The target is a bacterial protein containing DUF4160, a domain of unknown function. The site spans strands bearing aromatic and charged side chains, nearby loops, and a helix rich in arginine and lysine. The binder is an antibody Fv.

Target sequence: MQKSGLCYEKFVTNEMPMPTVLLLLGWRLFFYANEGSEPIHIHCRKGDMECKFWLNTQSFDIEEAFSFNVTRAEKRVIRKIIFEHFEYIEKQWELFQGGRNEKTRR

Starting design: VH: QVQLVQSGAEVKKPGASVKVSCKASGYTFTKYPIHWVRQAPGQGLEWVGWIIISEDRTFYAQKFRGRVTMTRDTSISTAYMELSRLRSDDTAVYYCARLVYISSSDRPVMAPWGRGTLVTVSS VL: QAVLTQPPSVSGAPGQRVTISCTGSSSNGGEISSVHWYQQLPGTAPKLLIYEDDYRASGVPDRFSGSKSGTSASLAITGLQAEDEADYYCQSGDRSSRGSVFGGGTQLTVL

Computed backbone of the complex, before any changes:
Amino acid sequence: MQKSGLCYEKFVTNEMPMPTVLLLLGWRLFFYANEGSEPIHIHCRKGDMECKFWLNTQSFDIEEAFSFNVTRAEKRVIRKIIFEHFEYIEKQWELFQGGRNEKTRR
Amino acid sequence: QVQLVQSGAEVKKPGASVKVSCKASGYTFTKYPIHWVRQAPGQGLEWVGWIIISEDRTFYAQKFRGRVTMTRDTSISTAYMELSRLRSDDTAVYYCARLVYISSSDRPVMAPWGRGTLVTVSS
Amino acid sequence: QAVLTQPPSVSGAPGQRVTISCTGSSSNGGEISSVHWYQQLPGTAPKLLIYEDDYRASGVPDRFSGSKSGTSASLAITGLQAEDEADYYCQSGDRSSRGSVFGGGTQLTVL
């Protein structure tokens, strides 16, 4: 068998881009689709620096999921960007998840 | 309570492979990466690599590339490190650790380490 | 591959101040990422002391402090106590592996 699972996975992978949410001060903030069960989060990249933050929408706070190559100065910059645009990021996440949920609801 | 529970000690011959497990509990396993760090007897800490659990992405120290494989099974909240073509100088305690840099502003930082798994390689 | 260099040993008398240096190589393109410090008591797994250059982990007394300038970081311990006798490791990012690296470790002896 089987169904062309590889072709389907390739199509689904190609159809799950990493849409840019914000581009500020050299930082690119974006979503990367994962299983539909992950809490709200944001990926951040600048050059070789990469990090991910979980957003706690109840407490208006963030928690680092991981980071590498990020200097302390740049971590302060990216945290400030996330807090300053928190509601916008939250809104964009809901729109992004809404599209995914409709595709998987059947 | 956050815990990382590692598999028991192993004795191996040169040329064999070993697979060490690290079972996480007390937190959402996929939220944080797992690092693997080893310590030869009487020596310092040596970073082996890490796995970003949510992404299934792995990064290895250059010294171990080609011999180490890190995997995870999210259904049982368990990370694995497999080291192949073992040599006597791979004798060490192997730790899994969750390295957490910043929590929310009102929570303490958590950085749990497993108790370590002794791997002894001898002929 | 990045290298973090620490002195192999330091010592001090009770009540004194000691510092432990951690110097990064320029292989990270001349910029080092956040530095973290770990304490390892004999026969135990390491534990986090200082994260992101100068934040203390929960339960760490304020006589432990961290700083970073350029490619070098420092852990300072004031009011040295017998229970501070341990091995201390710095940790930072490594651009080449897209991961991490530890310093060689420093054995602190309380005289």

Every structure and effect described here comes from computational prediction, not measurement. Binder residues are marked HC (heavy chain) or LC (light chain) and numbered sequentially along each chain; unmarked residues belong to the target. Each variant is built on and compared with the incumbent, the best design so far.

LC E52Y is expected to hurt. The original glutamate forms a salt bridge with target Lys75, despite lying near the like-charged Glu64. With tyrosine, the complex cannot be modelled reliably, so loss of that charge pair is only a plausible cause.

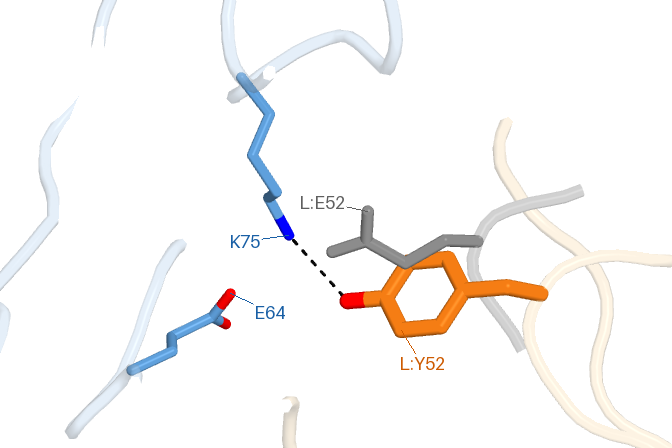
LC E52Y beside Glu64 and Lys75, with the old side chain gray, the new one orange and target residues blue. Throughout, dashed lines are the polar contacts of just the one model drawn; the text goes by what most predictions agree on, which may be fewer bonds.

HC E55L is computed to be unfavorable. This glutamate rests against target Tyr32 and pairs with Lys52. Leucine cannot supply the charge, which may be the problem, though the variant yields no dependable structure to inspect.

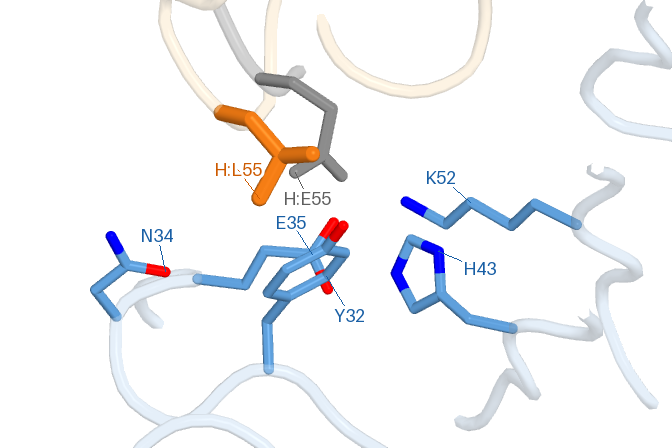
HC E55L with target Tyr32, Glu35, His43 and Lys52.

HC I52M/Y101H is expected to make little difference. Methionine covers Phe66 as isoleucine does, and histidine, like the tyrosine it replaces, only grazes the strand around Glu64. Some extra packing appears elsewhere without evident benefit, and the starting design remains the incumbent.

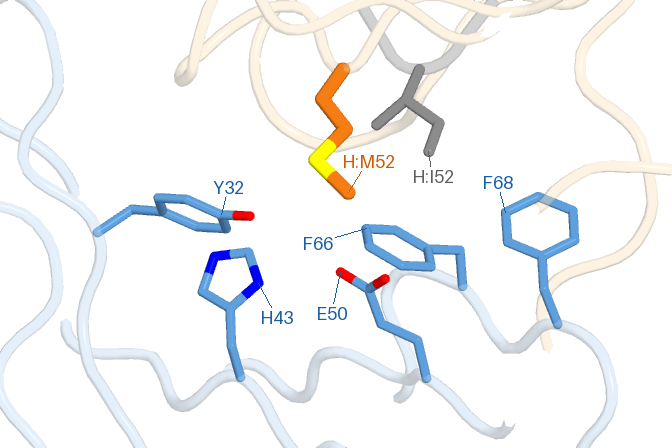
HC I52M with target Tyr32, His43, Phe66 and Phe68.

LC E52R/D54E is computed to be strongly unfavorable. The original acids pair with Lys75 and Arg72 on the target helix. No trustworthy arrangement emerges for the variant, but an arginine facing this positive surface would probably be repelled. The longer acid at LC 54 may also contribute.

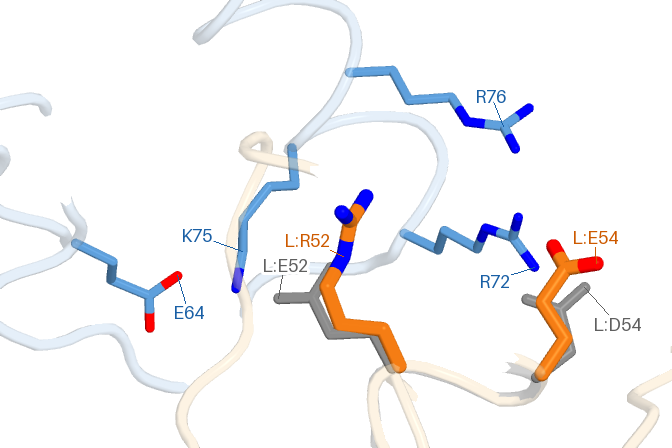
LC E52R/D54E laid onto the incumbent's pose, with target Glu64, Arg72, Lys75 and Arg76.

Combining HC W50Y with LC D54T is expected to hurt badly. In the incumbent, the tryptophan spans Phe66 and Phe68, while the aspartate pairs with Arg72. A smaller ring and a lost charge could each matter, but the variant's placement is too uncertain to show what happens.

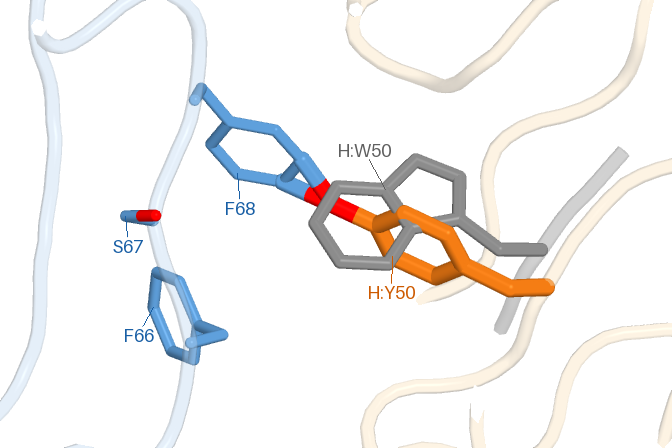
HC W50Y with target Phe66, Ser67 and Phe68.

HC L99Y with LC I32L is expected to help, and the pair is carried forward. Leucine at HC 99 has no consistent contact, whereas tyrosine lies against Glu64 and Phe66 and hydrogen-bonds to Glu64 and Ser67. Nearby, HC Ser104 gains a hydrogen bond to the Ile62 backbone, while HC Ile102 loses its backbone bond to Glu64. LC 32 only brushes Thr71 either way, so the tyrosine seems the likelier contributor, though it is not tested alone.

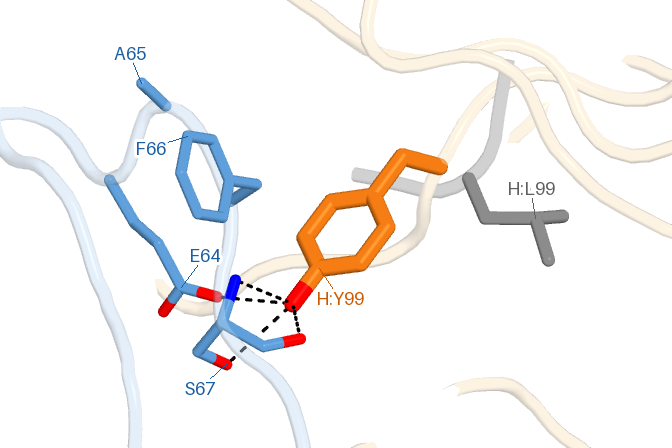
HC L99Y with target Glu64, Ala65, Phe66 and Ser67.

HC S54G/Y99F is computed to be favorable and becomes the incumbent. Glycine gives up the serine's hydrogen bond to Lys52 and its contact with Trp54, and phenylalanine keeps none of the tyrosine's steady contacts. Elsewhere, HC Tyr32 meets Ala65, LC Ser34 pairs backbones with Val70, and LC Glu52 settles against Lys75. The interface may be reseating, but the local contacts do not explain the gain.

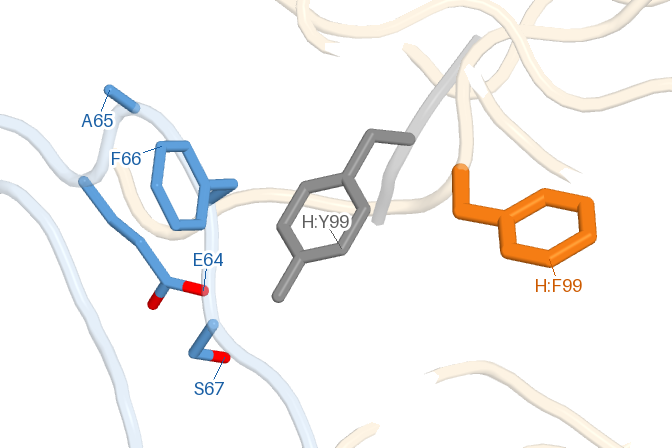
HC Y99F with target Glu64, Ala65, Phe66 and Ser67.

HC E55R is expected to hurt. Arginine still touches target Tyr32 and now leans on Glu35, where the glutamate faced a like charge. However, the salt bridge to Lys52 disappears, and it appears to be worth more than relieving that repulsion.

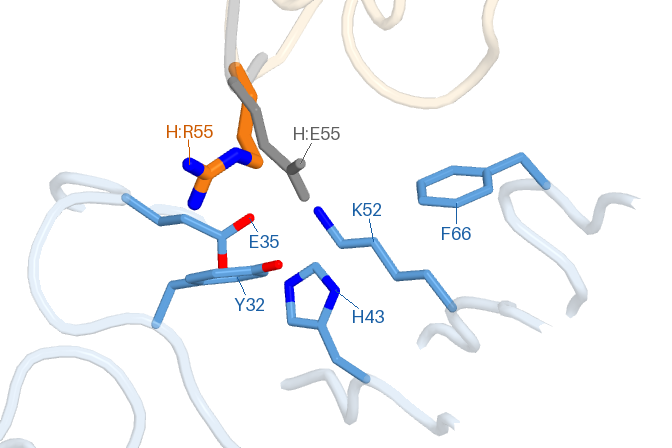
HC E55R with target Tyr32, Glu35 and Lys52.

For HC E55Q, the computed effect is unfavorable. Glutamine hydrogen-bonds to Glu35 and Glu38 but no longer pairs with Lys52, and LC Glu52 loses a backbone hydrogen bond to Arg72. With hydrophobic, positive and neutral polar replacements all falling short, the negative charge at HC 55 looks important.

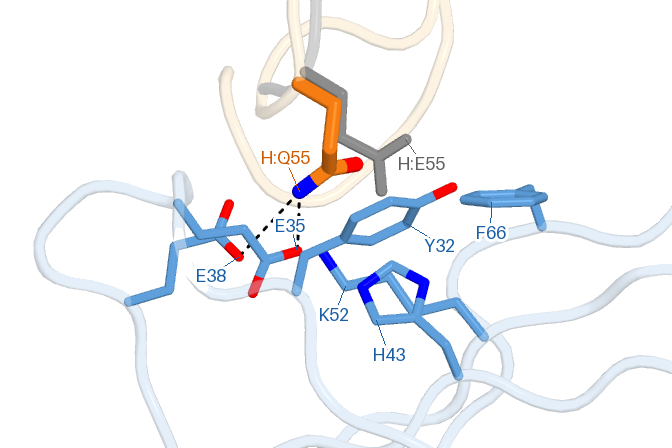
HC E55Q with target Glu35, Glu38 and Lys52.

HC K31L/D106W plus LC D54I is expected to help, and all three substitutions are kept. Leucine trades the lysine's salt bridge with Glu63 for nonpolar contact with Pro39, while retaining the Trp54 contacts. The new tryptophan only skims Arg79. Isoleucine lies along Arg72, whose salt bridge passes to LC Asp53 as LC Tyr55 lets go of that arginine. Added hydrophobic contact may underlie the gain, but no single substitution can be credited.

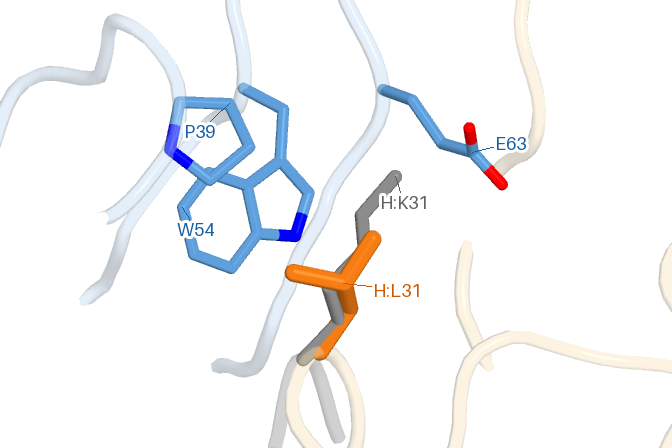
HC K31L with target Pro39, Trp54 and Glu63.

HC Y101G is computed to be favorable, giving a new incumbent. Tyrosine sits against Glu63 and Glu64, whereas glycine hardly reaches Glu64. Meanwhile, HC Trp106 comes to rest on Arg72 and Lys75. Removing the ring probably gives this CDR-H3 loop the room or flexibility to lay its tryptophan on the helix, where long, positive side chains suit an aromatic face.

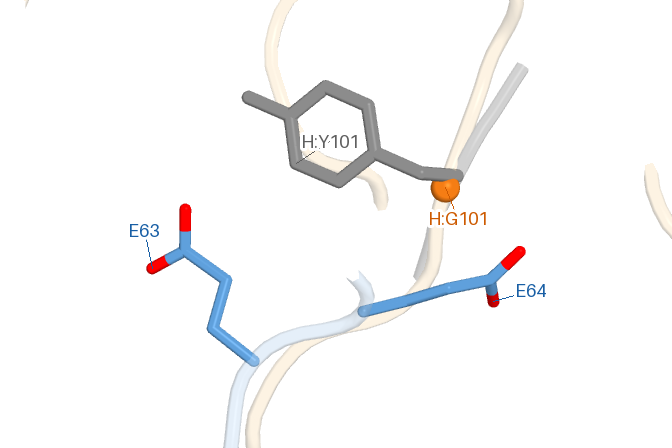
HC Y101G with target Glu63 and Glu64.

HC L31R/W106D is computed to be roughly neutral, so the incumbent stays. Arginine holds Trp54 but loses Pro39, and aspartate abandons the helix to sit near the like-charged Asp61. A new salt bridge between HC Arg107 and Glu63 may offset these losses.

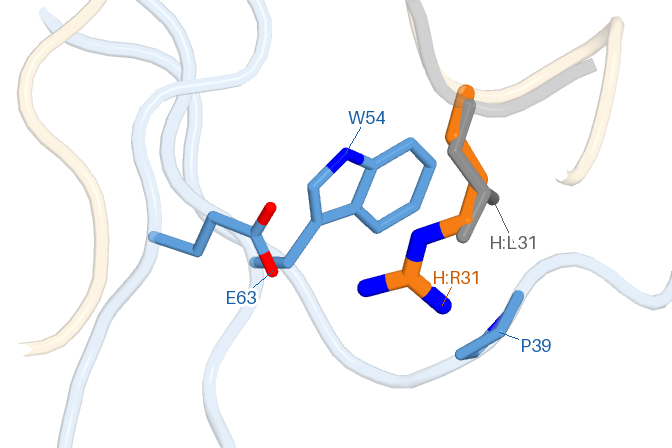
HC L31R with target Pro39, Trp54 and Glu63.

HC L31M/I102K together with LC R98W is expected to hurt considerably. Methionine loses Pro39, and lysine loses the backbone hydrogen bonds that HC Ile102 makes to Glu64 in the incumbent. The neighboring HC Ser103 and HC Ser104 release Arg79 and Asp61. At LC 98, tryptophan keeps contact with Phe68 but forfeits the salt bridge to Glu50. Any of these losses could contribute.

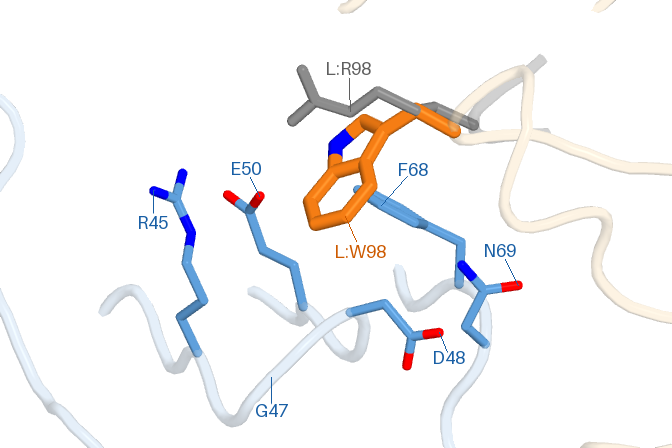
LC R98W with target Arg45, Asp48, Glu50 and Phe68.

The computed effect of HC L31F/I102E is strongly unfavorable. Phenylalanine preserves the leucine's contacts. Glutamate gains a salt bridge to Arg79, but puts negative charge beside Glu64 and loses the backbone-to-backbone bond there, while HC Trp106 slips off Arg72. That points toward HC 102, although the substitutions are not tested separately.

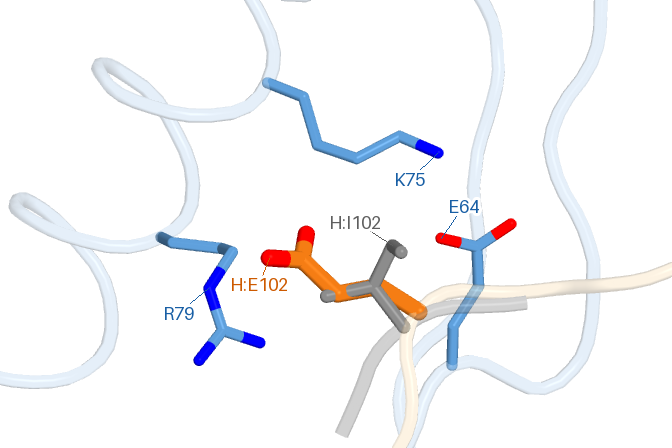
HC I102E with target Glu64, Lys75 and Arg79.

HC I52Y with LC S34M is expected to hurt substantially. Tyrosine keeps Phe66 and adds a hydrogen bond to Lys52. Methionine spreads over Val70, Thr71, Arg72 and Lys75, but lacks the serine hydroxyl that bonds to the Val70 and Arg72 backbones. HC Ile102 also loses its bonds to Glu64, suggesting that the extra bulk shifts the binder despite adding contacts.

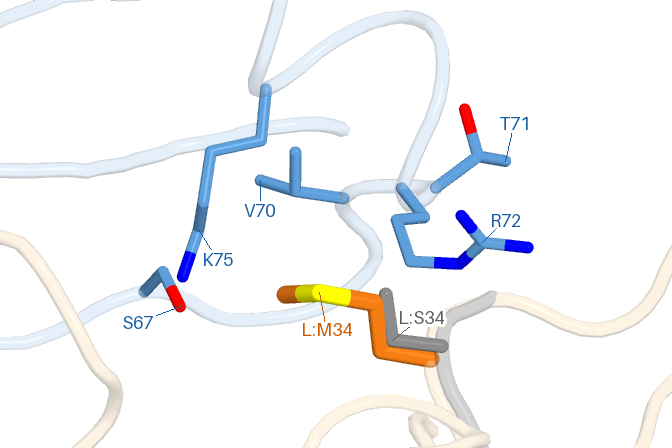
LC S34M with target Val70, Thr71, Arg72 and Lys75.

HC Y32S is computed to be highly unfavorable. The tyrosine both rests on Glu63 and hydrogen-bonds to it, while serine makes no lasting contact. HC Ile102, HC Ser103 and HC Trp106 each lose an interaction too, so the ring may also brace CDR-H3.

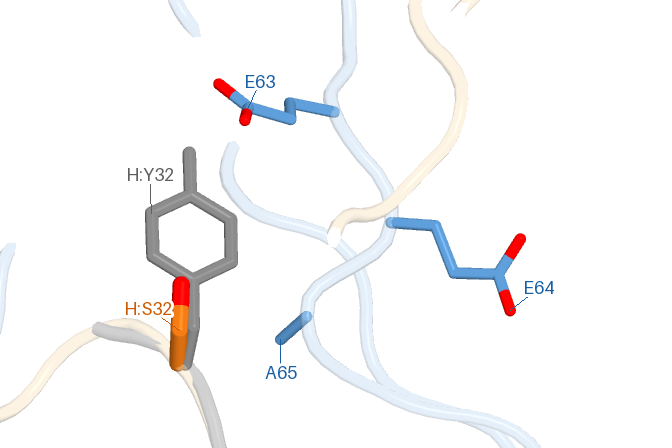
HC Y32S with target Glu63, Glu64 and Ala65.

The best design overall carries HC K31L/S54G/L99F/Y101G/D106W and LC I32L/D54I. It is predicted to be far more favorable than the start, and its interface is modelled with confidence.

Final design: VH: QVQLVQSGAEVKKPGASVKVSCKASGYTFTLYPIHWVRQAPGQGLEWVGWIIIGEDRTFYAQKFRGRVTMTRDTSISTAYMELSRLRSDDTAVYYCARFVGISSSWRPVMAPWGRGTLVTVSS VL: QAVLTQPPSVSGAPGQRVTISCTGSSSNGGELSSVHWYQQLPGTAPKLLIYEDIYRASGVPDRFSGSKSGTSASLAITGLQAEDEADYYCQSGDRSSRGSVFGGGTQLTVL

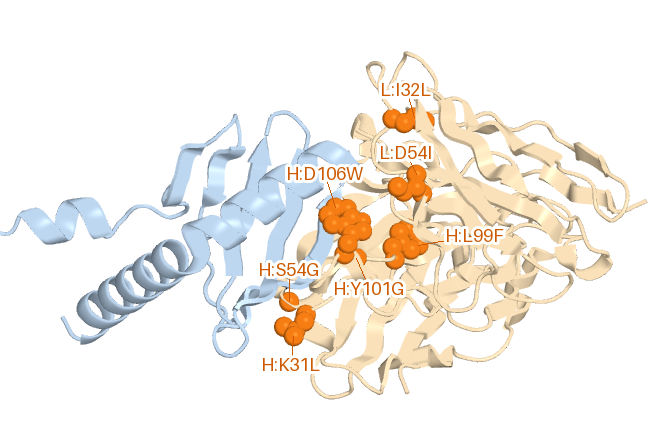
The final complex, with the target pale blue, the binder pale orange and side chains that differ from the start as orange spheres.

Against this target, the predictions favor an aromatic and hydrophobic center flanked by matched charges. Single substitutions give the clearest support for tyrosine at HC 32 against Glu63, glutamate at HC 55 for Lys52, glutamate at LC 52 for Lys75, and glycine at HC 101. Combined variants suggest, less firmly, keeping HC Trp50 over Phe66 and Phe68, HC Ile102 with its backbone bonded to Glu64, the small LC Ser34 beside Val70, and LC Arg98 opposite Glu50.

There appears to be more latitude elsewhere. Isoleucine or methionine at HC 52 can cover Phe66, and HC Leu31 with HC Trp106 fares about as well as arginine with aspartate. The predictions disfavor removing the acids that face the two lysines, trimming the HC 32 ring and, more tentatively, placing a charge at HC 102 or adding bulk at both HC 52 and LC 34.